# Mutations in an antibody Fv directed at a HEPN domain-containing protein

The target is a HEPN domain-containing protein from Weeksellaceae, possibly a single domain of it.

Target sequence: MAINNYEDKSDKTHASAVLLNKNNHYNSSIHCYYYSCFQLLKHFLIEVCNYTEQELNDKTKDKDSHNTIITLAKKYFIENGINSTTLFSCLMLVKKHRITADYKQKFVQKSEVEDVEKKTLYFINDIKKRL

Starting Fv, numbered sequentially along each chain (H: marks heavy-chain and L: light-chain residues; unprefixed residues are the target's): VH: QVQLVQSGAEVKKPGSSVKVSCKASGGSLSNNVVSWVRQAPGQGLEWMGGIIVRYGRTNYAQKFQGRVTITADESSAYMELSSLRSEDTAVYYCATGNRSIGPLNLLYWGQGTLVTVSS VL: DIQMTQSPSTLSASVGDRVTITCRASQNVDDQLAWYQQKPGKAPNLLIYKASNLLTGVPSRFSGSGSGTEFTLTISSLQPDDLATYYCQQVGLRSTFGQGTKVEVK

Predicted complex (target, then binder):
């Protein structure tokens, strides 16, 4: 049986983000901060929401797998009566900065990395409390 | 295919504790969520709690919060119920799912362990 | 914790009858509902997972339907081997079983 390693991967990706930040590699740092959140969210879908890897693959086979994964996680919060507005607003802001870091000519600034780091930590800590 | 083998029947006095073990005989539990379910004589199934073995994370039914402790290692899971009362007389099952149908489904069941609480 | 209300508590039916058992959740559980069969002195056996998926090896006369808060287990033509107690379960990190339905031969 396949092992769910997404939390372990998330932890290591977050450690990479911190290292990149310390070395002023801000675009790459933001990239890794975002993906640490995304990997943790896949972990959550499997371990808390009872998805299989195959079910997630089937639901994301068309195109925007990131928005699909985020939407599936939001659905869990809504269905369980848990207010998650602030939580997912944080994730969407981190995602927006990652899009700039990955796909725009503009370099992200130190203040943007600091904001992303704070929001990432908030997101990760909240999701981990629910595991 | 996982086979779950539980420890033997126990007779306990009120106020004491019991610890039931559940061992995977054909492999490891490290990729499993192990759940504990009990059934009093003539009664229905009652979910008690579970553990995500790899991370040691536990969840308990509200009824048992504070009295139940679930632990695990790579090959075995354990359920300890404290402050026993006569109504805790039941068969205690461990159960687990798999990654093909869902980790939280109860696909493989142990044979059950009868715990009798009497003075 | 979520409450699961299962009905009927006991059901008498003849061999060949269509049997229907219902399960209601106190809140939306999406498709995270399982059905089990239990015979006296034995551990439960999983029949259906995620509301409608028949586990491999379970006879095709068993089917499950529903989502959200209302779920149904159907046995299309009752056989003697189907005389058992049936349970629904809301599946999650914290889980709840229904009270059970004992199916008896008339």
């Amino acid at each position: 049986m396949a092992i769910n390693n997404y939390e372990d991967k998330s932890d290591k990706t977050h450690a990479s983000a911190v290292l990149l930040n310390k070395n002023n590699h801000y675009n790459s740092s933001i990239h890794c901060y975002y993906y640490s959140c995304f990997q943790l969210l896949k972990h959550f879908l499997i371990e808390v929401c009872n998805y299989t890897e195959q079910e997630l693959n089937d639901k994301t086979k068309d195109k925007d797998s990131h928005n699909t994964i985020i939407t599936l996680a939001k659905k869990y919060f809504i269905e369980n009566g848990i207010n998650s507005t602030t939580l997912f607003s944080c994730l969407m802001l981190v995602k927006k900065h990652r899009i700039t870091a990955d796909y725009k000519q503009k370099f992200v600034q130190k203040s943007e990395v600091e904001d992303v780091e704070k929001k990432t930590l908030y997101f990760i800590n909240d999701i981990k409390k629910r595991l | 295919q996982v086979q779950l083998v539980q420890s033997g029947a126990e007779v306990k006095k009120p106020g004491s504790s019991v610890k039931v073990s559940c061992k995977a005989s054909g492999g490891s539990l490290s990729n499993n969520v192990v759940s504990w379910v009990r059934q009093a004589p003539g009664q229905g199934l009652e979910w008690m709690g579970g553990i995500i073995v790899r991370y040691g994370r536990t969840n308990y039914a509200q009824k048992f919060q504070g009295r139940v402790t679930i632990t695990a290692d790579e090959s075995s899971a354990y359920m300890e119920l404290s402050s026993l009362r006569s109504e805790d007389t039941a068969v205690y099952y461990c159960a687990t799912g798999n990654r093909s149908i869902g980790p939280l489904n109860l696909l493989y069941w142990g044979q059950g362990t009868l715990v009798t609480v009497s003075s | 914790d979520i409450q699961m209300t299962q009905s009927p508590s006991t059901l008498s039916a003849s061999v060949g009858d269509r049997v229907t058992i219902t399960c209601r959740a106190s809140q939306n559980v999406d498709d995270q509902l399982a059905w089990y069969q239990q015979k006296p002195g034995k551990a439960p056996n999983l029949l259906i997972y995620k509301a409608s998926n028949l586990l491999t090896g379970v006879p095709s006369r068993f089917s499950g339907s529903g989502s959200g808060t209302e779920f149904t287990l159907t046995i299309s033509s009752l056989q003697p081997d189907d005389l058992a107690t049936y349970y629904c379960q809301q599946v999650g990190l914290r889980s709840t079983f229904g009270q059970g339905t004992k199916v008896e031969v008339k």

All structures and binding outcomes described here come from computational prediction, not measurement.

## 1. H:p.Ser100Asp

Versus the baseline, which is the best design so far and here the starting Fv, the H:p.Ser100Asp mutant is predicted to be a much weaker binder. H:Ser100 lies in CDR-H3 and only grazes Thr52, in a target loop. With aspartate in its place, the Fv cannot be positioned reliably on the target. So light a contact hardly explains the loss, although a carboxylate may be costly to bury here or may disturb the shape of CDR-H3. Serine is retained.

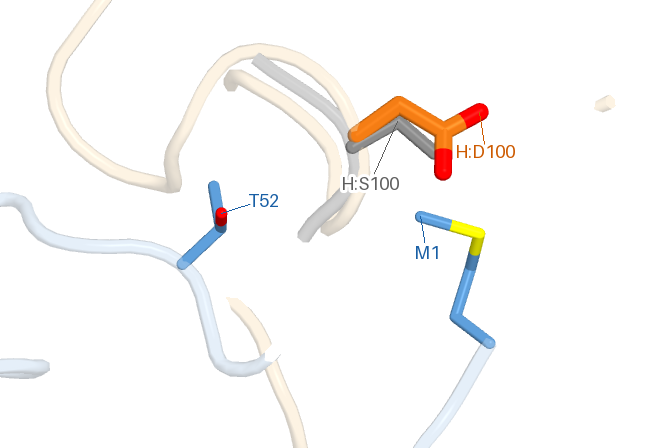
H:p.Ser100Asp laid onto the earlier design's pose near target Met1 and Thr52, with the old side chain in gray, the new one in orange and target residues in blue. Only one of the repeated predictions is pictured each time, with dashes for its possible hydrogen bonds; the text follows the consensus of the predictions, so the two can differ.

## 2. H:p.Gly102Ser

If H:p.Gly102Ser is introduced, predicted binding goes down sharply. H:Gly102, also in CDR-H3, brushes target Asn50 and Thr52, whereas the serine mutant has no dependable binding mode. Glycine permits close approach and backbone angles that other residues adopt with difficulty. Either property could matter beside H:Pro103, in the stretch that meets Asn50. The baseline keeps its glycine.

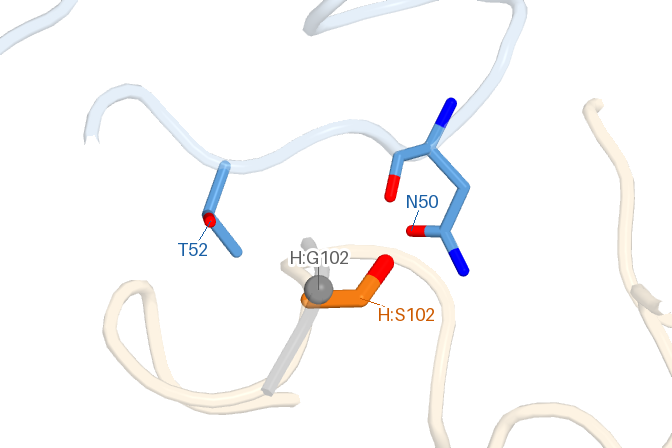
H:p.Gly102Ser superimposed on the earlier design's pose, with target Asn50 and Thr52.

## 3. L:p.Asp30Trp

Per the model, binding after L:p.Asp30Trp moves downward relative to the baseline. In CDR-L1, L:Asp30 forms a salt bridge with target Lys75 but also lies against the like-charged Glu79. Tryptophan removes both the attraction and the repulsion, resting against the two residues and hydrogen bonding to Glu79. These contacts bring no net benefit, perhaps because a bulky, largely nonpolar indole is a poor neighbour for charged groups that favor hydration. The mutation is not carried forward.

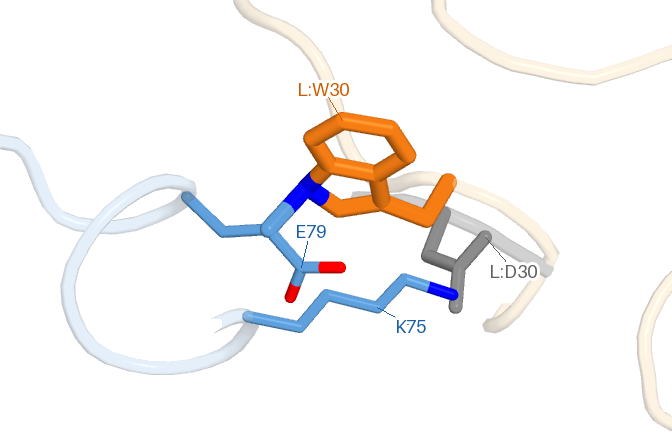
L:p.Asp30Trp beside target Lys75 and Glu79.

## 4. H:p.Asn98Asp

Compared with the baseline, the H:p.Asn98Asp mutant is expected to bind about equally well. Neither the amide nor the similarly sized carboxylate makes a persistent target contact from this CDR-H3 position. Elsewhere, L:Lys50 loses its packing against target Glu55, with little apparent consequence. The new charge seems to be tolerated because it stays clear of the target, and the baseline is unchanged.

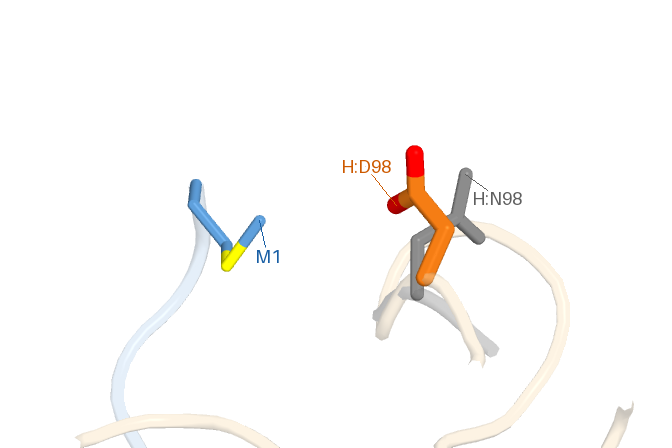
H:p.Asn98Asp shown with target Met1.

## 5. H:p.Arg99Tyr

When H:p.Arg99Tyr is made, computed binding goes up. H:Arg99 in CDR-H3 contributes a salt bridge to target Glu47. Tyrosine keeps a polar link to that residue as a hydrogen bond, and also lies against Ala2, Ile3 and Asn4 in the target's N-terminal loop and against Ile46 and Glu47 in a helix. The gain plausibly arises because a flat, rigid side chain can span both elements while still offering the carboxylate a donor. This mutant becomes the baseline.

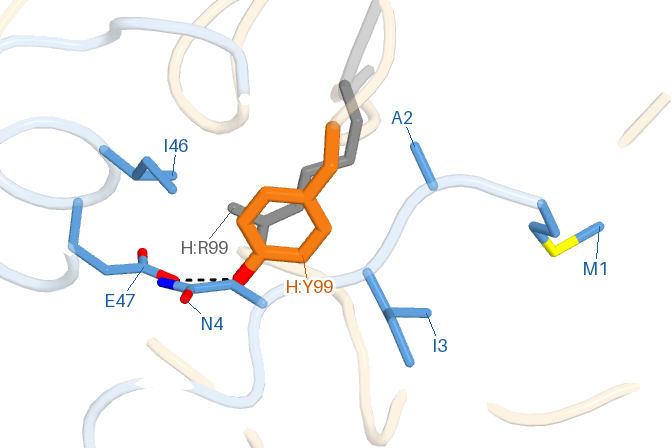
H:p.Arg99Tyr with target Met1, Ala2, Ile3, Asn4, Ile46 and Glu47.

## 6. L:p.Asn28Leu

In the model, L:p.Asn28Leu shifts binding upward from the baseline. L:Asn28 in CDR-L1 is only marginally in contact with target Glu79, whereas leucine settles against it. The neighbouring L:Gln27 also gains a hydrogen bond to target Asn80. Leucine may cover the aliphatic part of the glutamate and draw this edge of the loop closer, although the direct and indirect effects cannot be separated. The mutation joins H:Tyr99 in the baseline.

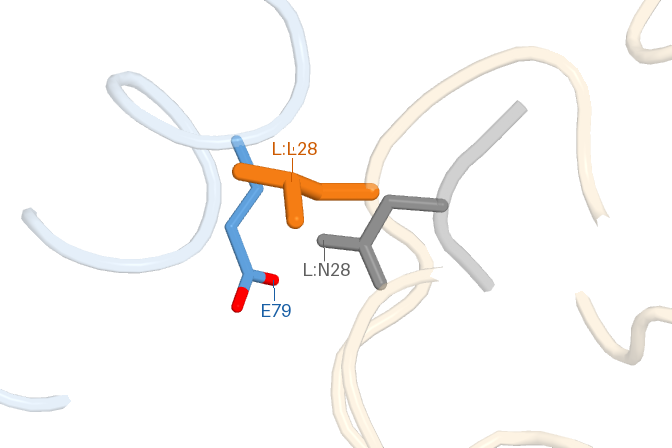
L:p.Asn28Leu next to target Glu79.

## 7. H:p.Asn31Val

Against the baseline, the H:p.Asn31Val mutant is predicted to be a roughly equivalent binder. H:Asn31 in CDR-H1 rests on target Ile3, and valine, despite being more hydrophobic, does not sustain that contact.

CDR-H2 also changes partners. H:Arg54 gives up hydrogen bonds to Asn5 and the Asn4 backbone for a salt bridge with Glu7. H:Tyr55 moves its hydrogen bond from Asp8 to Glu7 and gains contact with Leu131. These exchanges appear to balance, and the baseline keeps asparagine.

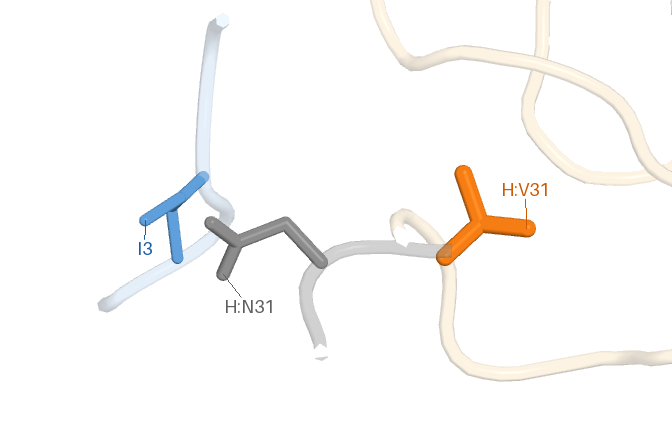
H:p.Asn31Val alongside target Ile3.

## 8. H:p.Tyr55Asn

With H:p.Tyr55Asn in place, predicted binding falls steeply. H:Tyr55 extends from CDR-H2 to lie against target Glu7 and His43, both helical, and hydrogen bonds to Asp8. The asparagine mutant yields no trustworthy arrangement of the complex. Asparagine can form hydrogen bonds but lacks the reach and broad face of the ring, which suggests that tyrosine acts as an anchor here. Tyrosine is kept.

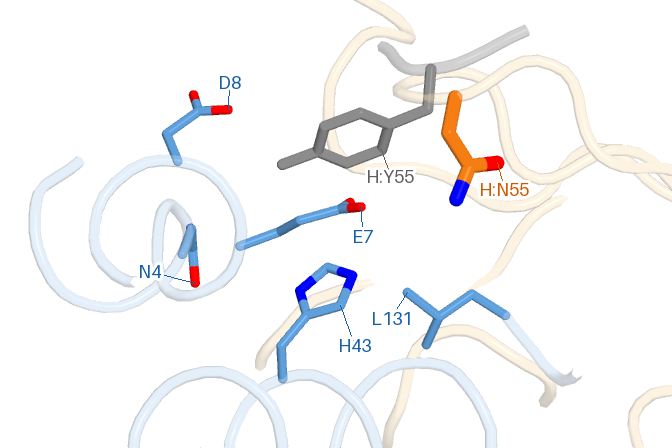
H:p.Tyr55Asn with target Asn4, Glu7, Asp8, His43 and Leu131.

## 9. H:p.Tyr99Arg

Modelled binding after H:p.Tyr99Arg moves downward relative to the baseline. This mutation restores the original CDR-H3 residue in a design that now carries L:Leu28. Arginine recovers its salt bridge with target Glu47 and touches Ala2, but loses the tyrosine's packing against Ile3, Asn4, Ile46 and Glu47. The result agrees with mutant 5 and implies that charge pairing here is worth less than a hydrogen bond combined with broad surface contact. H:Tyr99 stays.

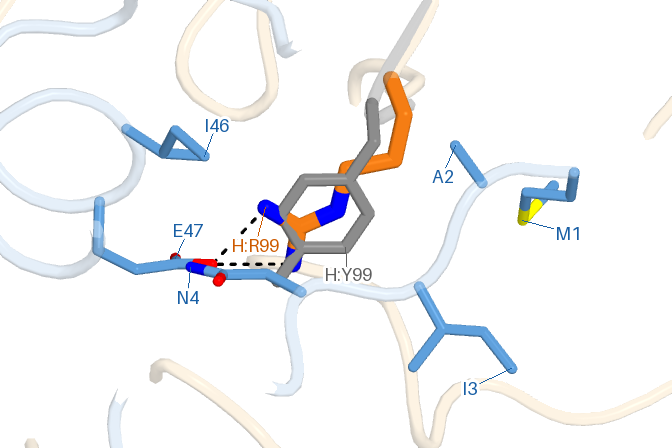
H:p.Tyr99Arg with target Met1, Ala2, Ile3, Asn4, Ile46 and Glu47.

## 10. L:p.Leu93Phe

Relative to the baseline, the L:p.Leu93Phe mutant is expected to be the weaker binder. L:Leu93 in CDR-L3 makes nonpolar contact with target Val48 and Leu131. Phenylalanine keeps both and reaches Arg130, while H:Ile52 gains packing against Glu47 and L:Gln27 loses its hydrogen bond to Asn80.

The contacts do not clearly account for the decline. One possibility is that the larger ring displaces the light chain enough to loosen CDR-L1. Leucine is retained.

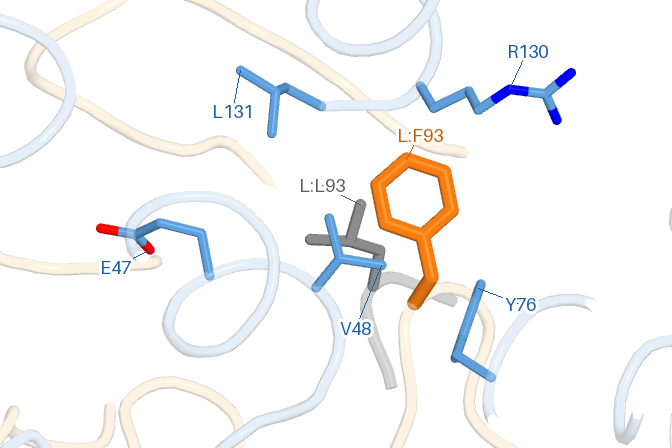
L:p.Leu93Phe with target Glu47, Val48, Tyr76, Arg130 and Leu131.

## 11. H:p.Tyr99Phe

If H:p.Tyr99Phe is made, computed binding goes down by a wide margin. The mutation removes only the hydroxyl, yet the hydrogen bond to target Glu47 disappears together with all of this residue's packing except that against Ala2. Hydrogen bonds from H:Arg54 to the Asn4 backbone and from L:Gln27 to Asn80 are lost as well.

The hydroxyl probably holds the ring in place. Taken together, the residues tried here suggest that a polar link to Glu47 is the basic need: arginine supplies it, tyrosine adds extensive packing to it, and phenylalanine achieves neither. The baseline retains tyrosine.

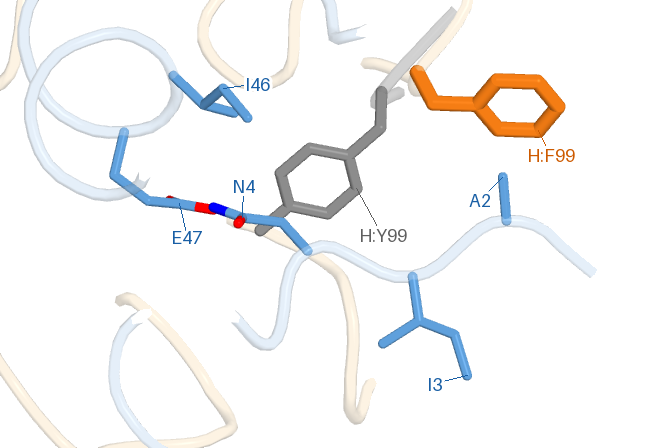
H:p.Tyr99Phe with target Ala2, Ile3, Asn4, Ile46 and Glu47.

## 12. H:p.Ile52Arg

According to the model, binding after H:p.Ile52Arg moves upward from the baseline. H:Ile52 in CDR-H2 scarcely reaches target Glu47. Arginine lies along that residue, forms a salt bridge with its carboxylate and hydrogen bonds to its backbone. Its length and positive charge seem well matched to the site, and Glu47 now has a charged partner as well as H:Tyr99.

Nearby, H:Tyr55 gains hydrogen bonds to Glu7 and His43 and contact with Leu131. H:Asn31 loses contact with Ile3, and H:Arg54 its hydrogen bonds to Asn5 and the Asn4 backbone, so the improvement may partly reflect this wider adjustment. The mutant becomes the baseline, carrying H:Arg52, H:Tyr99 and L:Leu28.

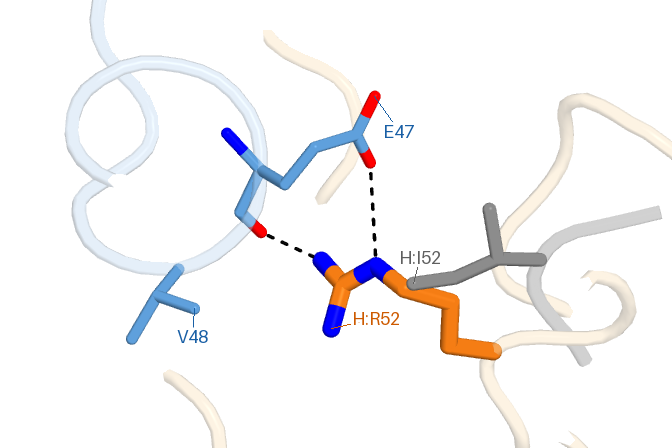
H:p.Ile52Arg beside target Glu47 and Val48.

## 13. L:p.Asp30Asn

Versus the baseline, the L:p.Asp30Asn mutant is predicted to bind about as well. The salt bridge from L:Asp30 to target Lys75 gives way to a hydrogen bond from asparagine to Glu79, and H:Arg54 gains a salt bridge with Asp8. The Lys75 pairing therefore looks replaceable. In hindsight, the predicted weakening in mutant 3 is more readily attributed to tryptophan's bulk or nonpolar character than to lost charge alone. Aspartate remains in the baseline.

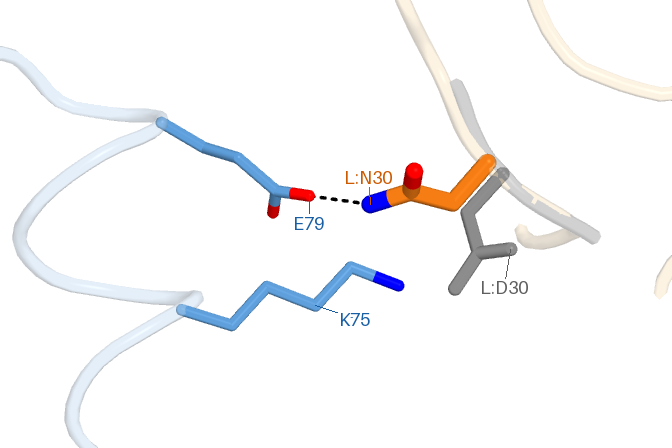
L:p.Asp30Asn beside target Lys75 and Glu79.

## 14. L:p.Asp31Glu

When L:p.Asp31Glu is introduced, predicted binding stays essentially level. L:Asp31 in CDR-L1 sits close to the like-charged target Glu55. The longer glutamate has no lasting target contact, and the salt bridge between H:Arg54 and Asp8 appears again. Escaping the like-charge approach brings no evident advantage, perhaps because solvent already screens it. The mutation is not adopted.

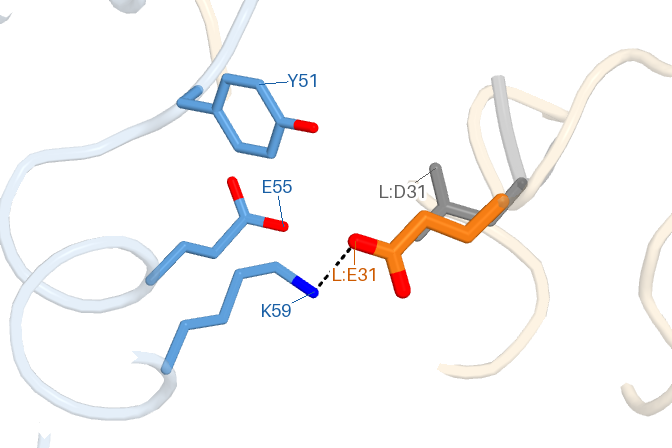
L:p.Asp31Glu with target Tyr51, Glu55 and Lys59.

## 15. H:p.Leu104Lys

Per the model, binding after H:p.Leu104Lys moves far downward relative to the baseline. H:Leu104 in CDR-H3 lies against target Asn50 and hydrogen bonds to it through its own backbone. Lysine preserves both interactions and adds a hydrogen bond to the Val48 backbone. However, H:Tyr99 loses contact with Ala2 and Asn4, and L:Leu93 with Val48.

A charged amine near the centre of the interface probably costs more in desolvation and disturbed packing than its hydrogen bond repays. The baseline keeps leucine.

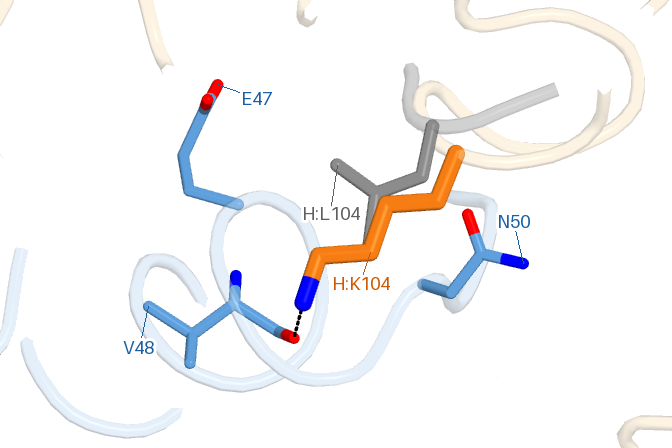
H:p.Leu104Lys with target Glu47, Val48 and Asn50.

## The resulting design and what the target favors

The best design overall is mutant 12, which combines H:p.Arg99Tyr, L:p.Asn28Leu and H:p.Ile52Arg. It is predicted to bind far better than the starting Fv, and its interface is modelled with confidence.

Final sequence: VH: QVQLVQSGAEVKKPGSSVKVSCKASGGSLSNNVVSWVRQAPGQGLEWMGGIRVRYGRTNYAQKFQGRVTITADESSAYMELSSLRSEDTAVYYCATGNYSIGPLNLLYWGQGTLVTVSS VL: DIQMTQSPSTLSASVGDRVTITCRASQLVDDQLAWYQQKPGKAPNLLIYKASNLLTGVPSRFSGSGSGTEFTLTISSLQPDDLATYYCQQVGLRSTFGQGTKVEVK

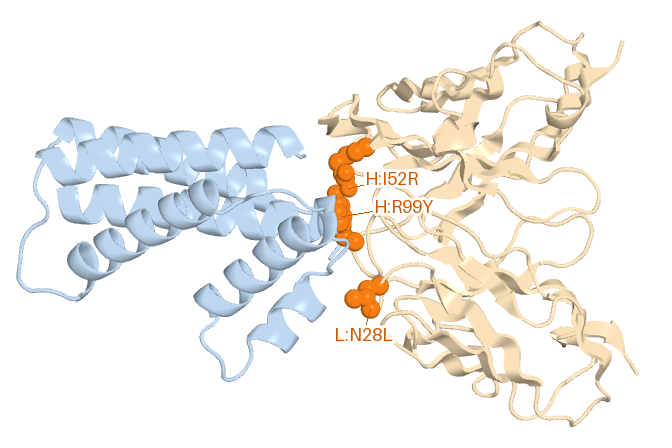
The whole final complex, with the target in pale blue, the binder in pale orange and side chains that differ from the start as orange spheres.

The predictions favor an interface organised around target Glu47 and Asn50. Glu47 is best served by a long cationic side chain at H:52 and a hydroxyl-bearing ring at H:99, which also covers Ile46 and the N-terminal loop. Asn50 is held by hydrogen bonds from the H:Leu104 backbone, H:Asn105, L:Gln32 and L:Lys50, with H:Pro103 alongside. L:Lys50 also pairs with Glu55. Around this core, the models favor tyrosine at H:55 for Glu7, His43 and Leu131, and leucine at L:93 for Val48, while H:Arg57 bonds to the backbone of Lys129 and Leu131.

The periphery appears more permissive. A small polar residue, charged or neutral, suits L:30, and the substitutions at H:31, H:98 and L:31 make little predicted difference. Leucine is favored at L:28, although its contact with Glu79 is not among the main ones in the final model.

The predictions argue most strongly against removing the hydroxyl at H:99 or the ring at H:55, placing aspartate at H:100 or lysine at H:104, and giving H:Gly102 even the small side chain of serine. Large aromatics at L:30 and L:93 are also disfavored, despite the contacts they add.